The target was an Mrr-like N-terminal domain-containing protein of a restriction system from Paenibacillus, and its sequence may be only one domain of the whole: MLTKHDLSNFIIECIKQNDGKATVLEVSKYIWSNYEKELRSSGDLFYTWQYVYRWQATELRNKGILKKHDKSRYWELSETYFPNDNLIC

The binder was a 71-residue helical minibinder, which began as: SIEEEFDILLPEFWFYFDKYMDGEITAEEAEILKQIIERLIEVAEEIGTAEAEALKKFIKPFKKELDADEN

Predicted starting complex, target first:
């Protein structure tokens, strides 16, 4: 069963795999393509996941993990973020 | 019908929610969003579907965040 914190991790995974930046559409496609079955088994999150990950992205920006929005449609990891895992899953 | 109203309100909620998350929402638009949320919660309670219940549970804490914010 997935939670909002799992979605936060998936955002970061997607951006790392997408050469450090991703659009909202690319994140949506990544999450659905890789985690559809898990989402379908996650209760409320099955219906709300697109709202939830957008809110999580805002939280990540507030924490300094993602760069603050400028006028770019790209979500980017902050320069201060140092990922511990670069293995392909 | 109540189902038709839900189908109208949900895209409107999505539109203003997306603006809020991007930091692009004006004070006037935030007030519209608050009105949409209040009605959407009422409609979701009457429908009682799994989707409506899930949306209601998401929206209630978001509404508290929205009420605490200022544009």
């Amino acid at each position: 069963m997935l939670t909002k914190h799992d979605l936060s991790n998936f955002i970061i995974e997607c951006i790392k795999q997408n050469d450090g930046k991703a659009t909202v559409l690319e994140v949506s496609k990544y999450i659905w393509s890789n985690y559809e079955k898990e989402l379908r088994s996650s209760g409320d999150l099955f219906y709300t996941w697109q709202y939830v990950y957008r809110w999580q992205a805002t939280e990540l920006r507030n924490k300094g993990i993602l760069k603050k929005h400028d006028k770019s449609r790209y979500w980017e990891l902050s320069e201060t973020y140092f990922p511990n895992d670069n293995l392909i899953c | 019908s109540i189902e038709e109203e839900f189908d109208i309100l949900l895209p409107e909620f999505w539109f203003y929610f997306d603006k809020y998350m991007d930091g692009e929402i004006t004070a006037e638009e935030a007030e519209i969003l608050k009105q949409i949320i209040e009605r959407l919660i009422e409609v979701a309670e009457e429908i009682g579907t799994a989707e409506a219940e899930a949306l209601k549970k998401f929206i209630k804490p978001f509404k508290k965040e929205l009420d605490a914010d200022e544009n």

The site lay mostly on helical residues of the target. Y47, Y51 and W55 gave it a strongly aromatic character, with T48 and V52 beside them, the acid D44 towards one end and the base R54 close by. Two binder helices covered it. From helix 1, F13, W14 and F17 packed against Y51, the last two also touching R54; D18 formed a salt bridge with R54, and M21 sat on R54 and W55 while its backbone hydrogen-bonded to T58 and R61. From helix 3, A50, E51 and A54 lay against Y47, L55 against Y51, and F58 in the midst of T48, Y51, V52 and W55. F62 and E65 covered W55, and K57 paired with D44. Every structure and every outcome described here was computed; none was measured.

The first step made two substitutions in helix 3, L to N at position 55 and F to Y at position 62. Together they may render the binder, relative to the starting design, far less potent at binding the target, by prediction. L55 had packed on target Y51 and F62 on target W55; the model of the variant gave no dependable placement from which to read new contacts. Polar groups introduced at two greasy contacts may have been the cause. The starting design was kept.

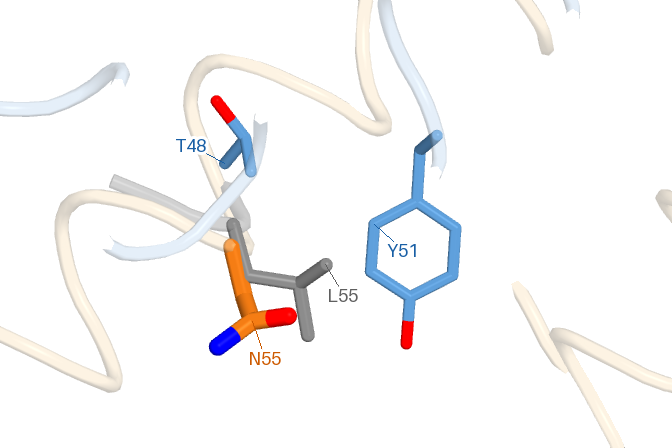
L to N at position 55, laid onto the earlier design's pose, near target T48 and Y51; the old side chain is gray, the new one orange and the target's residues blue. Each close-up shows one of several predicted models, with close polar atoms joined by dashes; the text counts only contacts that most of the models share.

The next step combined L to W at position 10, E to M at position 51 and A to E at position 54. The triple variant was predicted to bind the target far worse. L10 had only grazed target Y51, whereas E51 and A54 had lain on Y47, A54 also meeting D44. The complex was no longer modelled with confidence. Larger side chains at 10 and 54 may have been hard to fit, though the three effects cannot be separated. The starting design stood.

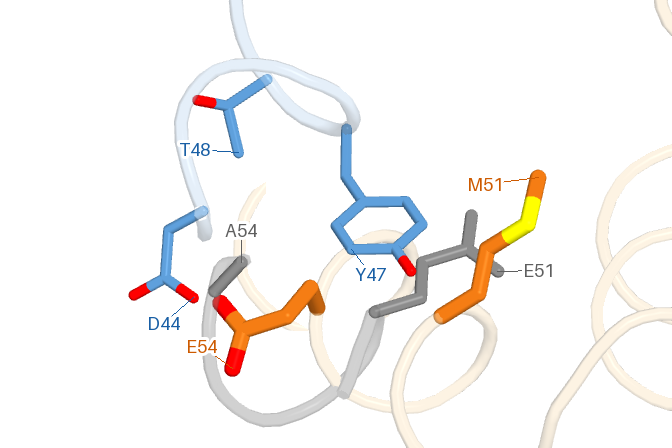
A to E at position 54 and E to M at position 51, with target D44, Y47 and T48.

Three substitutions in helix 1 followed: W to Y at position 14, D to Y at position 18 and M to A at position 21. Carrying them, the binder is probably a weaker one than the best design so far, according to the prediction. Y14 kept target Y51 but gave up Q50 and R54; Y18 made only slight contact with R54 in place of a salt bridge; A21 kept R54 and its backbone hydrogen bonds but lost W55. The smaller side chain at 21 probably left W55 less well covered. The variant was set aside.

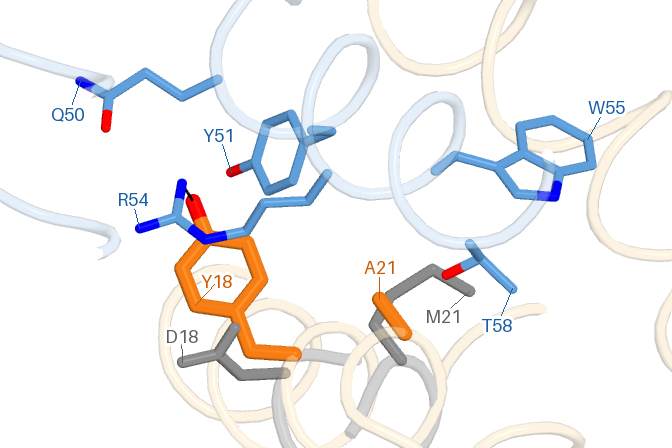
M to A at position 21 and D to Y at position 18, with target Q50, Y51, R54, W55 and T58.

The fourth step paired M to N at position 21 with L to T at position 55. These may render the binder far less potent at binding the target than the best design so far, by prediction. M21 had packed on target R54 and W55, and L55 on Y51; neither replacement could be placed reliably. Both substitutions put a polar side chain where a greasy one had been, a plausible reason for the loss. The starting design remained the reference.

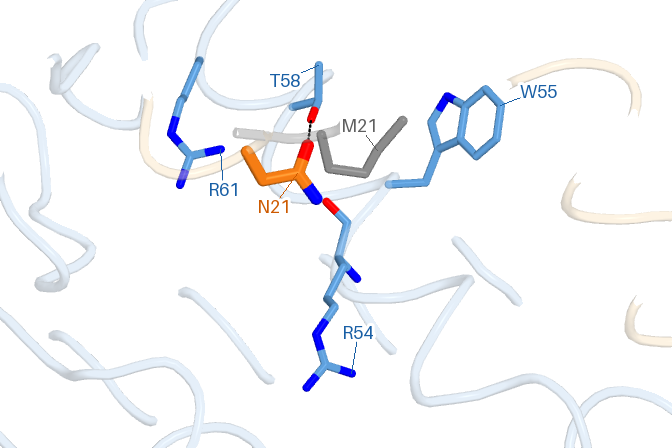
M to N at position 21, with target R54, W55, T58 and R61.

W to Y at position 14 then returned, now with A to M at position 50 and F to V at position 62. This variant was predicted to bind the target far worse. The original residues had covered Q50, Y51 and R54 (W14), Y47 (A50) and W55 (F62) on the target, and no trustworthy arrangement replaced them. Valine has no aromatic ring to set against W55, which may have contributed. Nothing was carried forward.

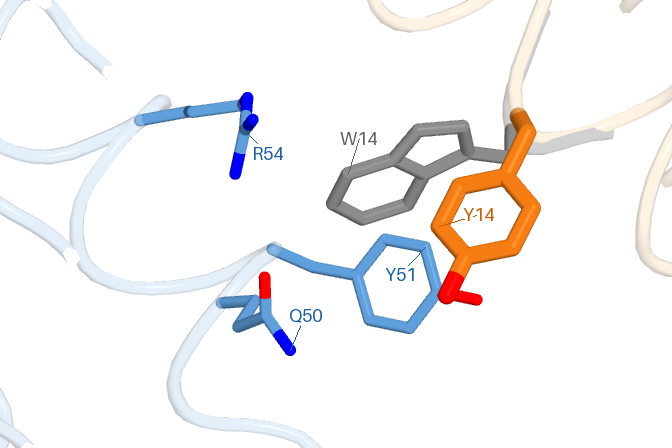
W to Y at position 14, laid onto the earlier design's pose, with target Q50, Y51 and R54.

The sixth step made E to D at position 51 and K to V at position 57. Carrying both, the binder is probably a far weaker one than the best design so far, as modelled. E51 had packed on target Y47 and K57 had held a salt bridge with D44; the new complex was too uncertain to show what became of either. Valine carries no charge to answer D44, and that seems the likelier source of trouble. The variant was dropped.

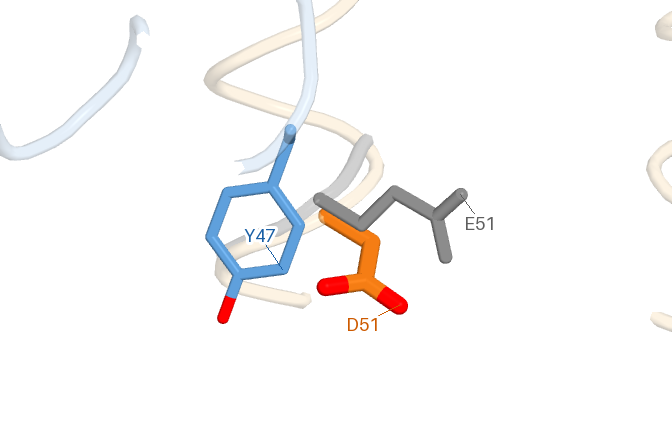
E to D at position 51, laid onto the earlier design's pose, beside target Y47.

Next came D to R at position 18, F to M at position 58 and F to H at position 62. The three together may render the binder far less potent at binding the target than the best design so far, in the predicted ranking. D18 had paired with target R54, F58 had touched T48, Y51, V52 and W55, and F62 had covered W55. No firm pose survived. An arginine facing R54 would set like charges together, and two phenylalanines were lost besides. The starting design was retained.

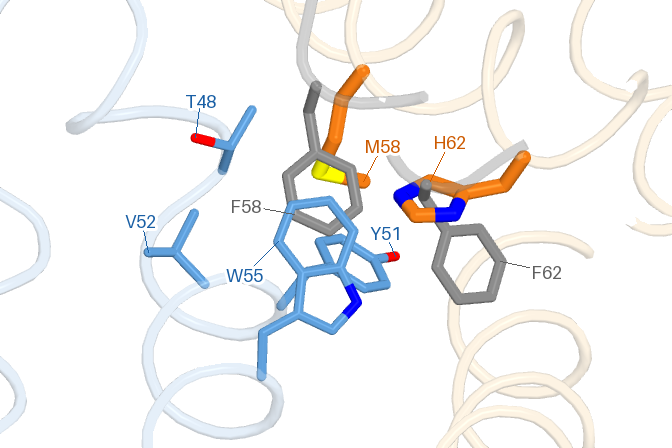
F to M at position 58 and F to H at position 62, with target T48, Y51, V52 and W55.

The eighth step joined K to R at position 57 with F to E at position 62. The variant was predicted to bind the target far worse. K57 had paired with target D44, and F62 had packed on W55; the model no longer fixed the position of either replacement. Arginine keeps the positive charge, so suspicion falls rather on the charged glutamate put in place of an aromatic ring. The best design was unchanged.

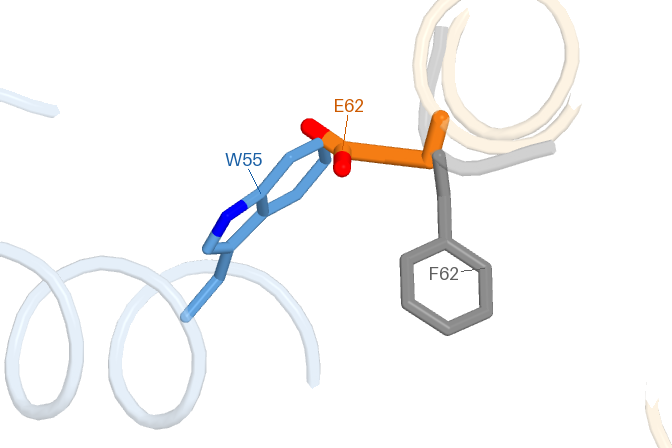
F to E at position 62, laid onto the earlier design's pose, next to target W55.

A to V at position 50 and F to L at position 58 were then tried together. With them the binder is probably a far weaker one than the best design so far, by prediction. A50 had rested on target Y47, and F58 on T48, Y51, V52 and W55, but the variant's pose was not dependable. Leucine is greasy but not aromatic, so the loss of the ring may have mattered. The starting design still held.

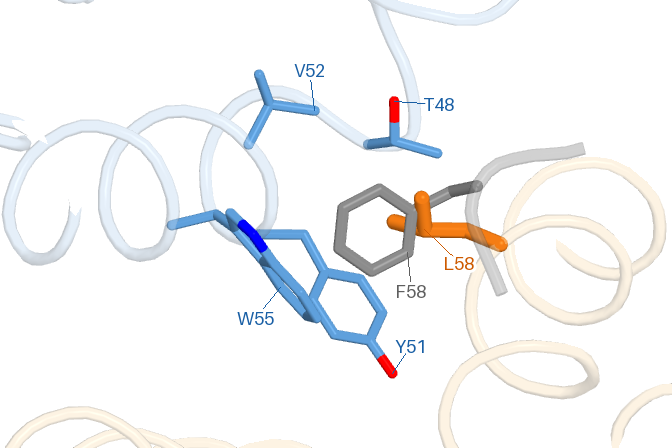
F to L at position 58, with target T48, Y51, V52 and W55.

The tenth step made A to R at position 54 and, once more, F to Y at position 62. The pair may render the binder far less potent at binding the target than the best design so far, as computed. A54 had fitted against target D44 and Y47, and F62 against W55; neither contact could be traced in the variant. Arginine's charge might have suited D44, so its bulk is the more likely objection. The variant was not kept.

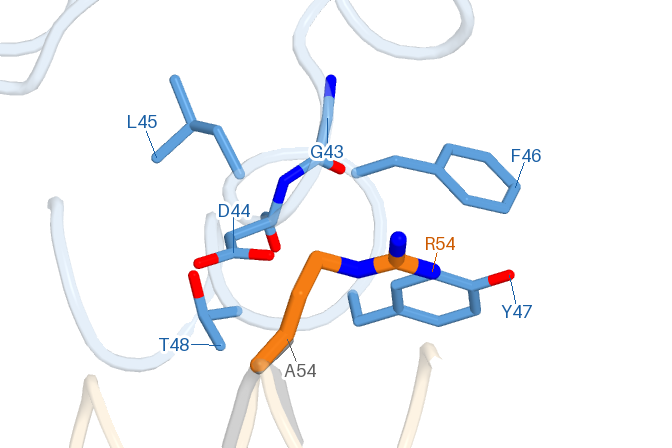
A to R at position 54, laid onto the earlier design's pose, with target G43, D44, L45, F46, Y47 and T48.

D to S at position 18 and A to G at position 54 came next. This variant was predicted to bind the target far worse. D18 had formed the salt bridge with target R54, and A54 had packed on D44 and Y47, but no confident complex emerged. Glycine tends to loosen a helix, which may have weakened helix 3 where it met the target. The starting design went forward again.

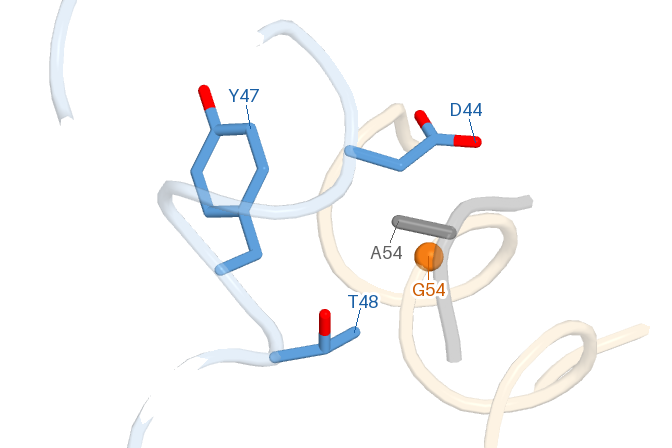
A to G at position 54, with target D44, Y47 and T48.

The twelfth step combined D to N at position 18 with G to E at position 23, in the loop after helix 1. Carrying both, the binder is probably a stronger one than the best design so far, by prediction. N18 replaced the salt bridge to target R54 with a hydrogen bond, while D22 now formed a salt bridge with that arginine. E23 packed on target H69, where G23 had made no steady contact. The backbone of M21 exchanged T58 for H69, and W14 lost R54. The added contacts around H69 and R54 may account for the gain. This variant became the new best.

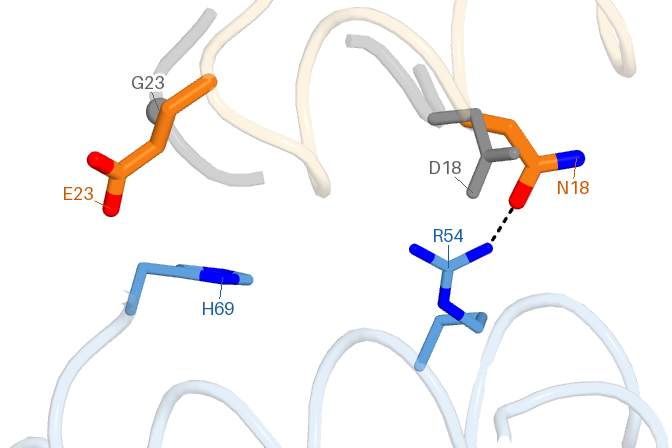
D to N at position 18 and G to E at position 23, with target R54 and H69.

On that design, W to H at position 14 and K to R at position 57 were introduced. They may render the binder more potent at binding the target than the best design so far, in the predicted ranking. H14 still packed on target Y51 but no longer on Q50, and R57 preserved the salt bridge with D44. Keeping an aromatic ring at 14 and a positive charge at 57 explains why little was lost, but the contacts do not show where the gain arose. Both substitutions were carried forward.

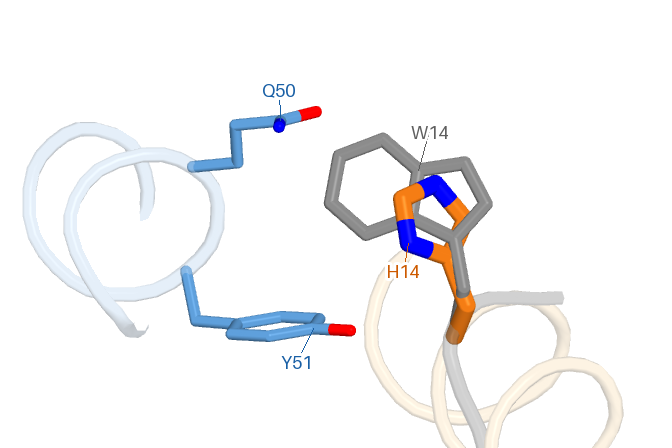
W to H at position 14, with target Q50 and Y51.

The following step made A to I at position 50 and F to Y at position 62. The variant was predicted to bind the target far worse. Yet I50 still packed on target Y47, and Y62 kept W55 and added a hydrogen bond to it. Elsewhere F17 lost R54, E23 lost H69, and the M21 backbone went back from H69 to T58. The bulkier isoleucine may have shifted the fit, but these changes hardly explain so large a drop. The previous best was retained.

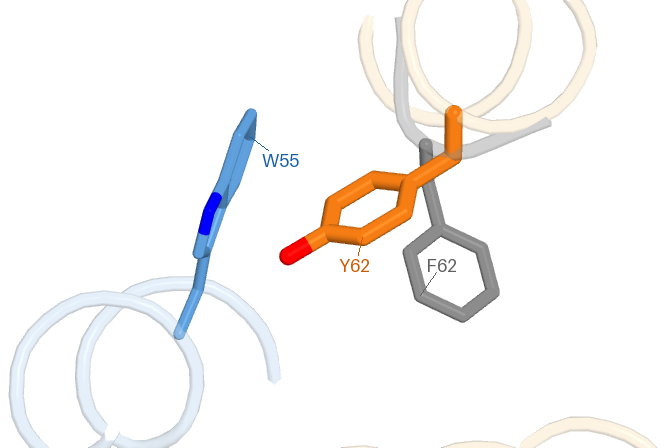
F to Y at position 62, beside target W55.

L to E at position 10 and N to Y at position 18 were tested next. With them the binder is probably a weaker one than the best design so far, as modelled. E10 gained a hydrogen bond to target Y51. Y18 packed on Y51 and R54 but lost the hydrogen bond to R54, and the contacts of F17 with R54, and of E23 and the M21 backbone with H69, disappeared. The large tyrosine may have disturbed its neighbours. The variant was set aside.

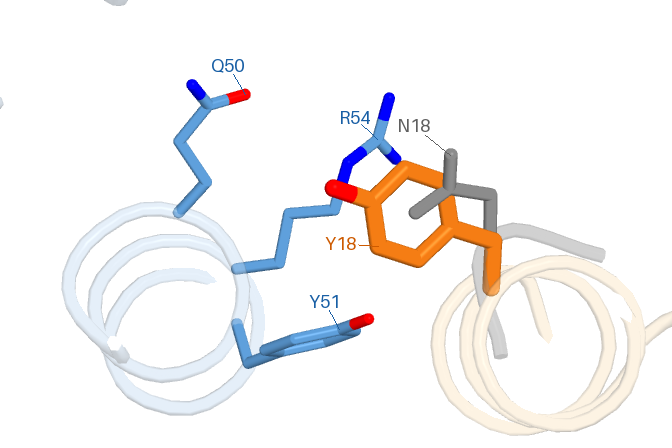
N to Y at position 18, with target Q50, Y51 and R54.

The sixteenth step paired E to L at position 23 with F to E at position 58. Together they may render the binder far less potent at binding the target than the best design so far, by prediction. E23 had packed on target H69, and F58 on T48, Y51, V52 and W55; the variant's pose could not be relied on. A charged side chain among those largely greasy residues is a likely cause. The best design did not change.

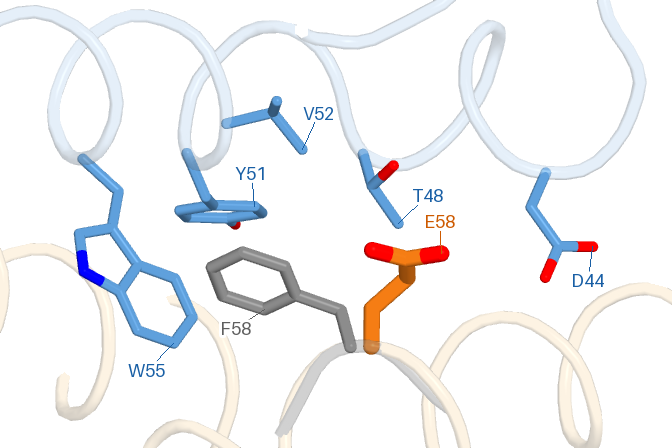
F to E at position 58, laid onto the earlier design's pose, with target D44, T48, Y51, V52 and W55.

D to E at position 22 and A to P at position 54 followed. This variant was predicted to bind the target worse. E22 left its salt bridge with target R54 and instead packed on and hydrogen-bonded to H69 and W75. P54 still touched D44 and Y47, but A50 lost Y47, E23 lost H69, and the M21 backbone moved from H69 to T58 and R61. Proline fits poorly within a helix, which may have disturbed helix 3. Neither substitution was kept.

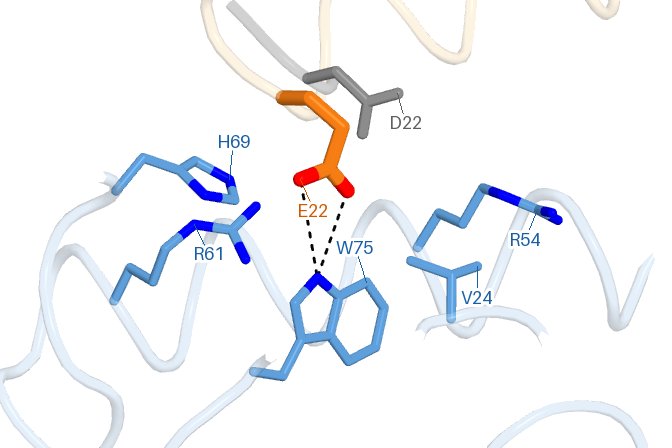
D to E at position 22, with target V24, R54, R61, H69 and W75.

The eighteenth step made three substitutions late in helix 3: I to V at position 59, E to K at position 65 and L to F at position 66. Carrying them, the binder is probably a stronger one than the best design so far, by prediction. K65 packed on target W55 as E65 had, while positions 59 and 66 made no steady contact before or after. The listed contacts therefore leave the gain unexplained. The variant became the best design so far.

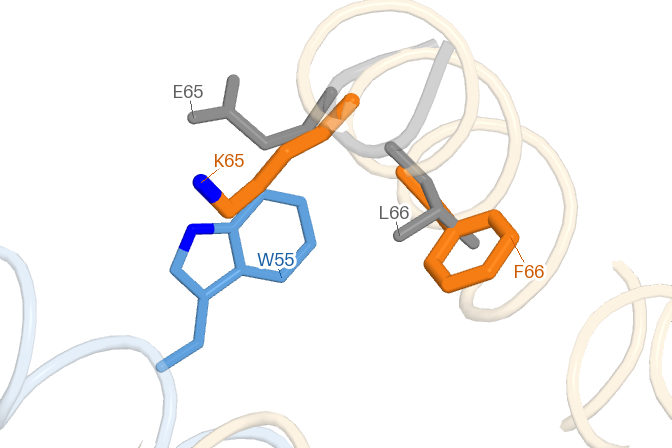
E to K at position 65 and L to F at position 66, near target W55.

The last step made F to I at position 13 and E to I at position 51. The pair may render the binder far less potent at binding the target than the best design so far, as computed. I13 lost the contact with target Y51, while I51 still packed on Y47. F17 also lost R54, and E23 and the M21 backbone lost H69. Without its ring, position 13 probably offered Y51 too little. The variant was rejected.

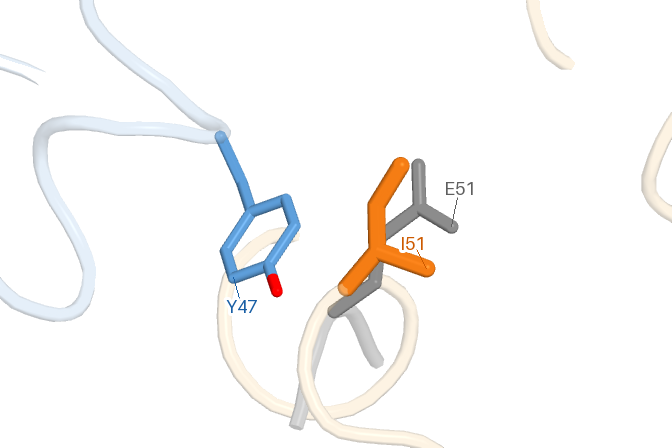
E to I at position 51, beside target Y47.

The overall best was therefore the design from the eighteenth step, predicted to bind far better than the starting one. It carried H14, N18, E23, R57, V59, K65 and F66: SIEEEFDILLPEFHFYFNKYMDEEITAEEAEILKQIIERLIEVAEEIGTAEAEALKRFVKPFKKKFDADEN

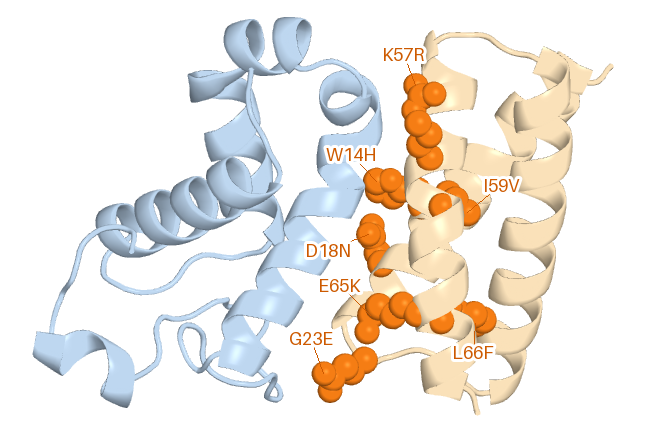
The whole final complex, with the target pale blue, the binder pale orange and the side chains that differ from the start shown as orange spheres.

What this target wants from a binder, as far as the predictions favor anything, is an aromatic and greasy surface set against Y47, Y51 and W55, with a few charges placed at its edges. Because substitutions always came in groups, each lesson about a single position remains tentative.

Phenylalanine is favored at binder positions 58 and 62: every variant that replaced either one fell far behind, including those with tyrosine at 62. F13 also appears worth keeping for Y51, and histidine is acceptable at 14. At 55 a greasy leucine is favored over polar N or T, and at 21 methionine over A or N. Where helix 3 lies close to Y47, small alanines are favored at 50 and 54; larger residues at either position, and glycine at 54, all accompanied losses. E51 is best left alone, since D, M and I each appeared in a far weaker variant, for reasons the contacts do not settle.

Among the charges, position 57 calls for a positive side chain to meet D44, and either K or R can serve. R54 is best met by N at 18 together with D at 22, while R, S and Y at 18 are to be avoided. E at 23 adds contact with H69, and K at 65 can still cover W55. The predictions thus caution most against breaking up the aromatic contacts, crowding Y47 and placing a positive charge opposite R54.